Scientist: The target is a dodecin domain-containing protein from a Thermoproteota archaeon, and the binder is a helical minibinder of 87 residues.

Target sequence: MTVLKNIELVGESKEGFEKAIVEALEQARKTIRNIRRIKVLSMSATVKDGKIDVYRARVKITFEVER

Starting binder: DNSAEFERKLRELARELGRILHRELGIPEKTVEDAVIGFGRYQVNPGNVPGLRRFNDILKALTAAQAIAAAALITERVNELIDRFEQ

Here is the predicted structure of the unmutated complex.
Amino acid sequence: MTVLKNIELVGESKEGFEKAIVEALEQARKTIRNIRRIKVLSMSATVKDGKIDVYRARVKITFEVER
Amino acid sequence: DNSAEFERKLRELARELGRILHRELGIPEKTVEDAVIGFGRYQVNPGNVPGLRRFNDILKALTAAQAIAAAALITERVNELIDRFEQ
Repeated sequence: MTVLKNIELVGESKEGFEKAIVEALEQARKTIRNIRRIKVLSMSATVKDGKIDVYRARVKITFEVER
Repeated sequence: DNSAEFERKLRELARELGRILHRELGIPEKTVEDAVIGFGRYQVNPGNVPGLRRFNDILKALTAAQAIAAAALITERVNELIDRFEQ
């Protein structure tokens, strides 16, 4: 008997999409222990001088809620 | 078992995206396949950090426009698959 909940977060990084996603996950990990999945809803970036400047990832994190 | 079926479908998707991105961007098919599989596995089990890293690595080798387009395509297709198994 498992109840699941979702939260959405946006992670940002100047270093890469991996770091942007991990930043969002690490923020969630500060208050959530039983993370089951992370769905990357979208990824975007700003571009400056032909290069990516800020990487951004919107994620949905699914976790177990205990009774 | 949804876990085994998800893995099979993820490999099928990875092969499809491997052909597309090899054709359009020149990335070796196997490299794309490994990245897509890793990305999908990471999303269902966030402890699979090497999978996310493989995905990030192929994007880092691309131009900004290519990286954004590839990330969007892979994310969209993997999301569609995950949605079918998210229950």

Where do they meet?

Colleague: The site spans a target helix bearing Phe17, Glu18 and Ile21, a strand running from Arg37 through Val47, and nearby Lys51 and Ile52. Every structure and outcome here is computed, with no lab measurement behind it. Each candidate is made from, and compared with, the best design so far, called the reference.

Scientist: What does Arg53→Asn do in the binder's third helix?

Colleague: It comes out behind in the prediction. Arg53 lies against target Glu18 and forms a salt bridge with it. Shorter, neutral asparagine cannot pair charges, which may explain why this candidate has no reliable placement.

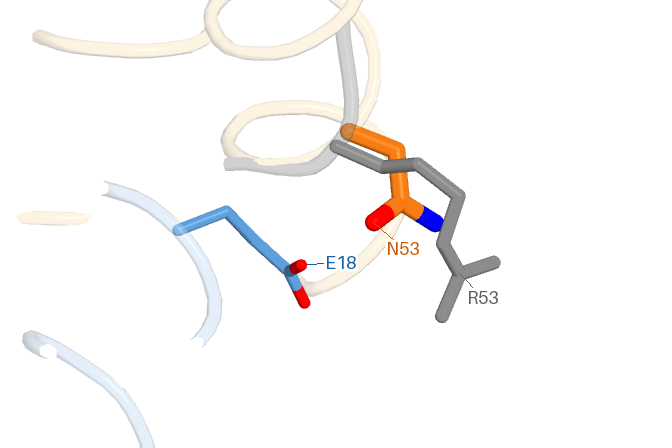
Arg53→Asn beside target Glu18, with the old side chain gray, the new one orange and target residues blue. These views use one predicted model apiece and draw its polar contacts as dashes; some don't hold up in repeat predictions, and the text doesn't count them.

Scientist: How about Tyr42→Phe with Ala65→Glu?

Colleague: That is a large predicted gain, and it becomes the reference. In helix 2, Phe42 keeps tyrosine's contacts with target Ile21 and Ile38 and adds Leu25, so shedding the hydroxyl may suit this hydrophobic patch. Binder Thr75 also picks up target Ser42. Position 65, in helix 4, has no lasting contact either way, but neither replacement can be credited alone.

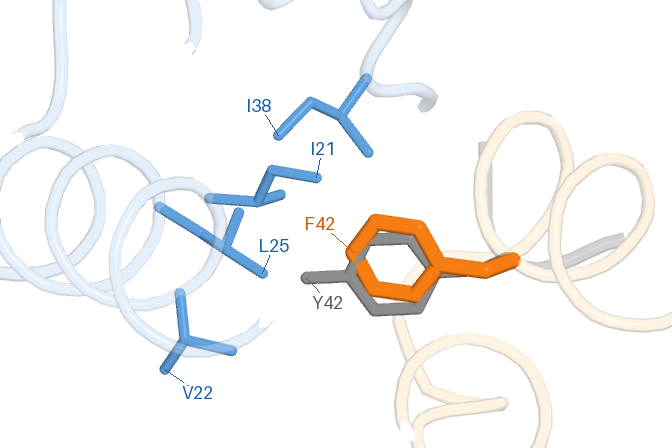
Tyr42→Phe with target Ile21, Val22, Leu25 and Ile38.

Scientist: And Val44→Asp, in helix 2?

Colleague: It is predicted to be harmless, without being helpful, so the reference stays. Both side chains only graze target Arg36 and Arg37, apparently too loosely for the negative charge to pay off.

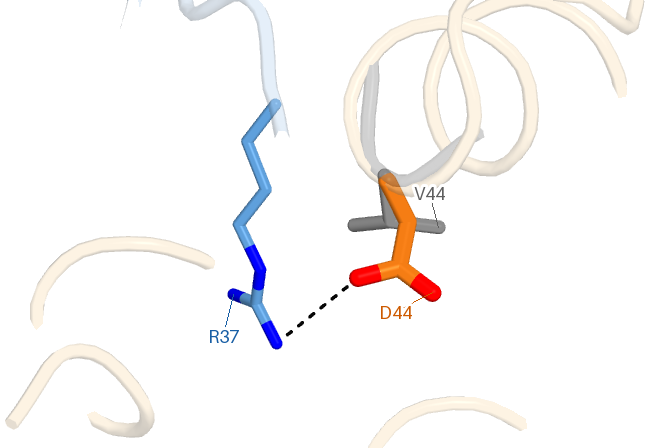
Val44→Asp near target Arg37.

Scientist: What happens with Leu52→Ile in helix 3 and Ala64→Ser in helix 4?

Colleague: The modelled interaction gets much weaker. Ile52 still meets target Glu18 and Ile21. Ala64 rests on target Lys51 and Ile52, whereas serine gives up Lys51 and hydrogen-bonds to the backbone of Gly50 and Ile52. Binder Thr75 loses target Ser42. Altered branching or added polarity could spoil the fit, but the contacts don't settle it.

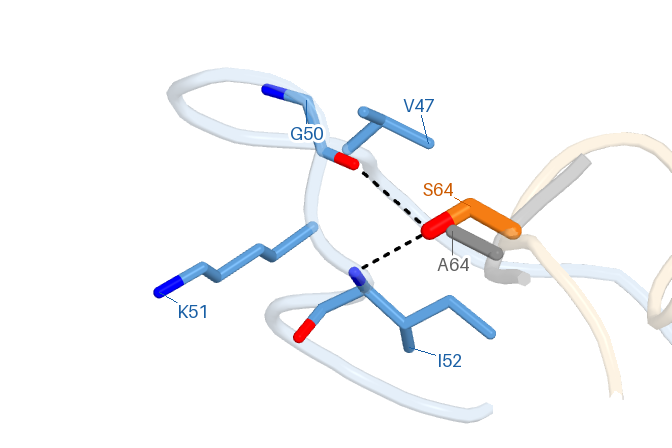
Ala64→Ser among target Val47, Gly50, Lys51 and Ile52.

Scientist: What about Val36→Ala, in helix 2?

Colleague: It comes out ahead in the prediction and is carried forward. Neither residue consistently touches the target, and binder Phe42 and Gln43 actually lose their contacts with target Ile38. The contacts don't explain this gain.

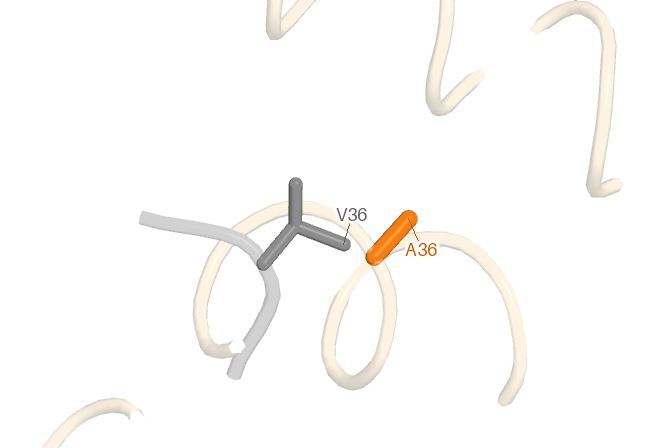
Val36→Ala, with no target residue close enough to draw.

Scientist: Suppose we combine Leu52→Tyr and Ala64→Asp?

Colleague: That is expected to reduce affinity greatly. The candidate cannot be placed with confidence, so its contacts are unknown. Tyrosine may be too bulky where leucine meets target Glu18 and Ile21, or aspartate may fit poorly against target Ile52.

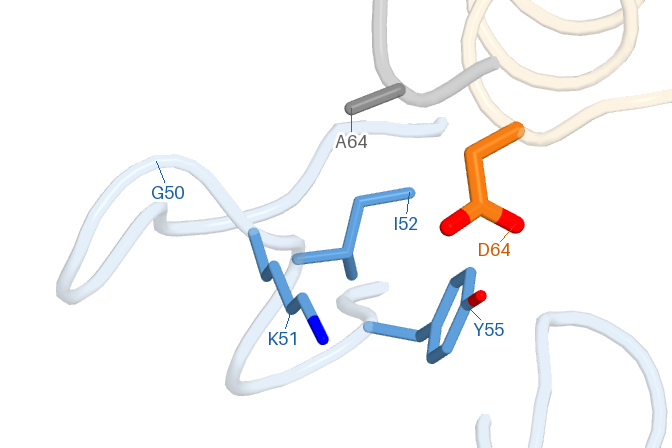
Ala64→Asp with target Gly50, Lys51, Ile52 and Tyr55.

Scientist: And Ala71→Glu with Glu86→Arg, both in helix 4?

Colleague: A large predicted loss, with no dependable arrangement of the complex. Ala71 sits against target Phe17 and Met43, where glutamate could bury a charge. Glu86 forms a salt bridge with target Arg37, which arginine would tend to repel. Either or both could be responsible.

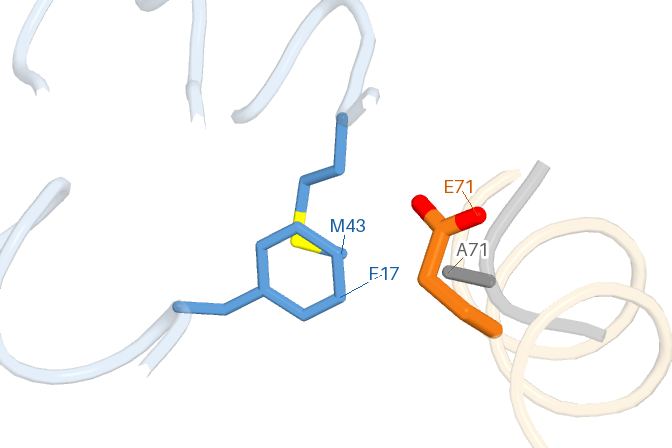
Ala71→Glu beside target Phe17 and Met43.

Scientist: How does Phe55→Tyr fare, in helix 3?

Colleague: It is predicted to be very harmful. The ring still touches target Met43, but binder Arg53 loses its packing and salt bridge with target Glu18. Perhaps accommodating a hydroxyl in these nonpolar surroundings shifts the helix.

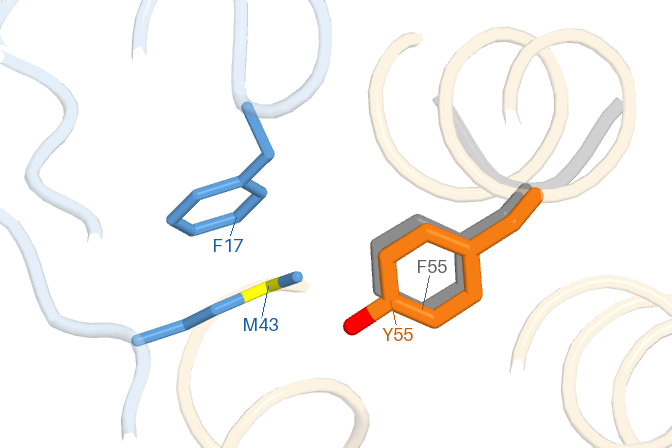
Phe55→Tyr with target Phe17 and Met43.

Scientist: What does Glu86→Asp do?

Colleague: It comes out far behind in the prediction. The salt bridge to target Arg37 survives, and binder Phe42 and Pro46 gain contacts along the strand. However, binder Asn56 and Lys60 lose hydrogen bonds to the target backbone at Phe17 and Glu15, respectively. The shorter acid may keep its partner by drawing the binder out of position.

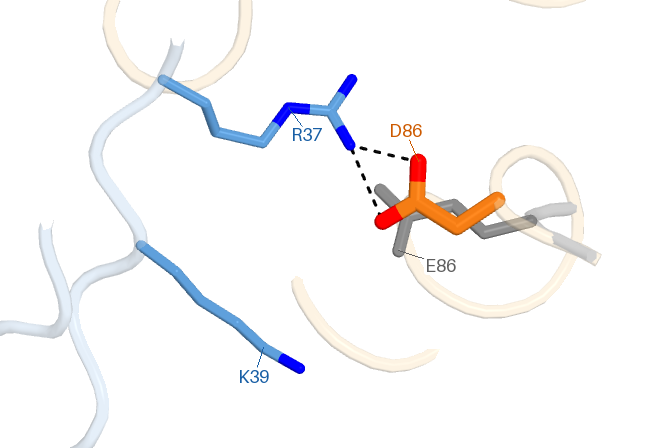
Glu86→Asp near target Arg37 and Lys39.

Scientist: And Leu52→Phe together with Arg53→Gln?

Colleague: The modelled interaction weakens sharply. Phe52 adds target Phe17 to leucine's contacts, and both new residues hydrogen-bond through their backbones to target Glu18. But the salt bridge disappears, binder Asn56 lets go of Glu18, and binder Phe55 leaves target Met43. The new contacts seemingly fail to make up for those displaced.

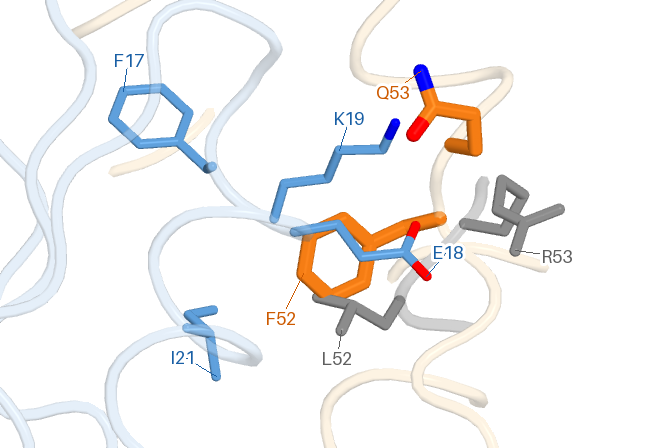
Leu52→Phe and Arg53→Gln with target Phe17, Glu18, Lys19 and Ile21.

Scientist: What about Leu59→Met, in helix 3?

Colleague: It is expected to enhance affinity, and this candidate becomes the reference. Both side chains lie against target Phe17. Flexible, unbranched methionine may settle better on the aromatic ring, though that is an inference.

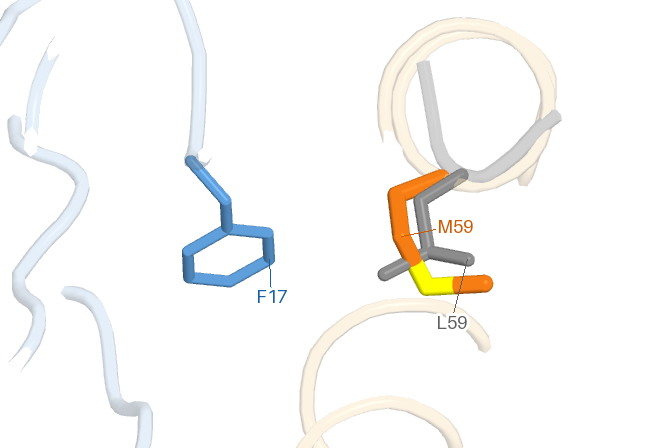
Leu59→Met beside target Phe17.

Scientist: How does Leu52→Arg turn out?

Colleague: As a large predicted loss. Arginine makes a salt bridge with target Glu18 but abandons Ile21, and binder Arg53 stops packing against Glu18. Hydrophobic contact seems to matter more here than another charge pair.

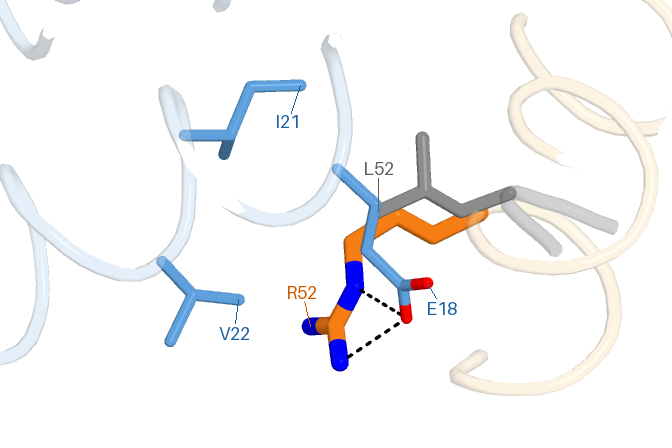
Leu52→Arg with target Glu18, Ile21 and Val22.

Scientist: And Gln43→Lys in helix 2 with Asn56→Leu in helix 3?

Colleague: The pair is predicted to be very harmful, leaving the binder's position uncertain. In the reference, Gln43 hydrogen-bonds to the target backbone at Val40, and Asn56 does so at Phe17 and Glu18. Leucine's side chain cannot make such bonds, and lysine could be repelled by target Lys39, but their effects can't be separated.

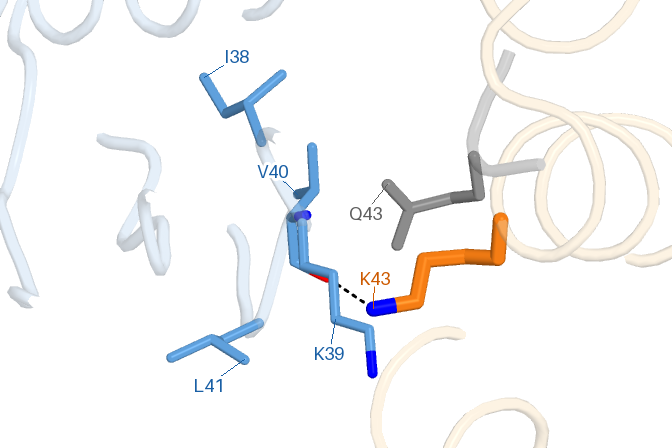
Gln43→Lys alongside target Ile38, Lys39, Val40 and Leu41.

Scientist: What does Asn56→Ser do?

Colleague: The modelled interaction is about unchanged, so the reference keeps asparagine. Serine also hydrogen-bonds to the backbone of target Phe17 and Glu18, suggesting that a smaller polar residue can do the same job.

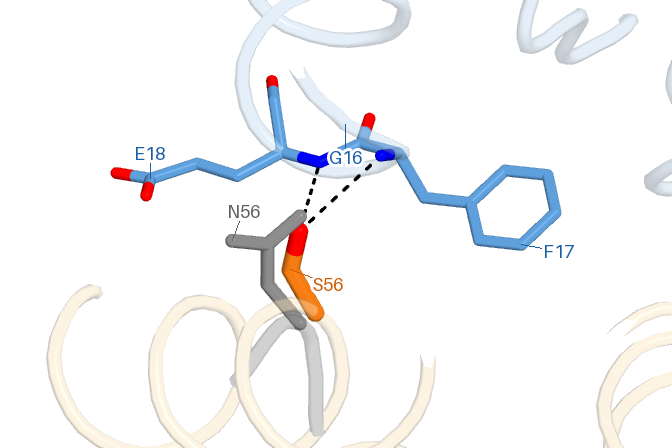
Asn56→Ser with target Gly16, Phe17 and Glu18.

Scientist: And Leu25→Glu, in the binder's first helix?

Colleague: It comes out level in the prediction and isn't kept. Neither residue has a stable target contact, which probably explains why the charge is tolerated.

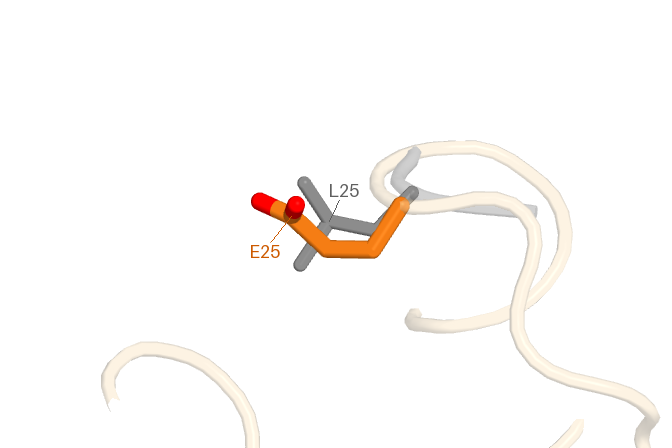
Leu25→Glu, with no target residue near enough to show.

Scientist: What happens with Phe39→Glu in helix 2, plus Glu86→Asp?

Colleague: That is expected to reduce affinity greatly, and no trustworthy complex emerges. Phe39 covers target Val40 and Met43, a nonpolar surface unlikely to welcome glutamate. Yet Glu86→Asp, facing target Arg37, is already a large predicted loss alone, so the share due to position 39 is unknown.

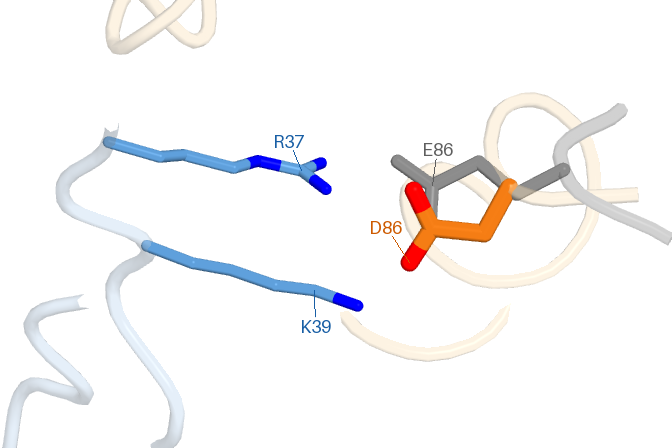
Glu86→Asp laid onto the earlier design's pose, with target Arg37 and Lys39.

Scientist: Which design is best overall?

Colleague: The one carrying Val36→Ala, Tyr42→Phe, Leu59→Met and Ala65→Glu. It comes out far ahead of the start in the prediction, with a confidently modelled interface.

Final binder: DNSAEFERKLRELARELGRILHRELGIPEKTVEDAAIGFGRFQVNPGNVPGLRRFNDIMKALTAEQAIAAAALITERVNELIDRFEQ

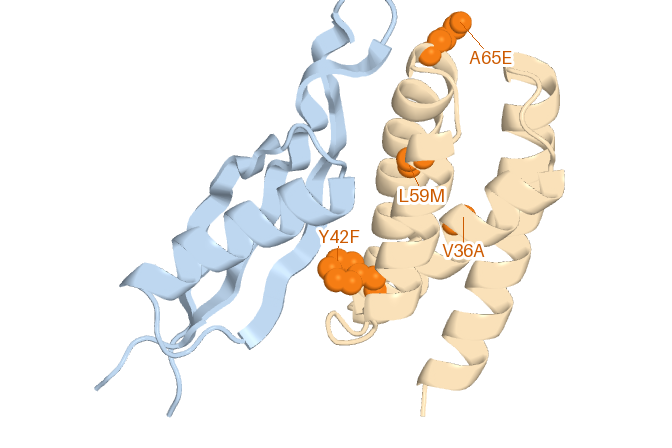
The final complex, with the target pale blue, the binder pale orange and side chains that differ from the start as orange spheres.

Scientist: So what does this target want from a binder?

Colleague: The predictions favor a closely fitted hydrophobic face. Binder Phe39, Phe55, Met59 and Ala71 cover target Phe17, Val40 and Met43, while Leu52 meets target Ile21, and Ala64 and Ile68 meet target Ile52. They also favor alanine at 36 and the Phe42 and Glu65 combination, although none of these holds a steady contact in the final model.

Around that face, the preferred design uses polar Gln43, Asn56, Lys60 and Asn79 to bond to the target backbone, with serine also acceptable at 56. Binder Arg53, Asp83 and Glu86 pair with target Glu18, Lys39 and Arg37, respectively.

Single replacements argue against arginine at 52, asparagine at 53, a ring hydroxyl at 55 and a shorter acid at 86. Charges at 39, 43, 64 or 71, serine at 64, leucine at 56, and isoleucine or aromatics at 52 also look unfavorable, though only on the evidence of paired replacements. Above all, the predictions favor preserving the existing packing and polar bonds over adding contacts that displace them.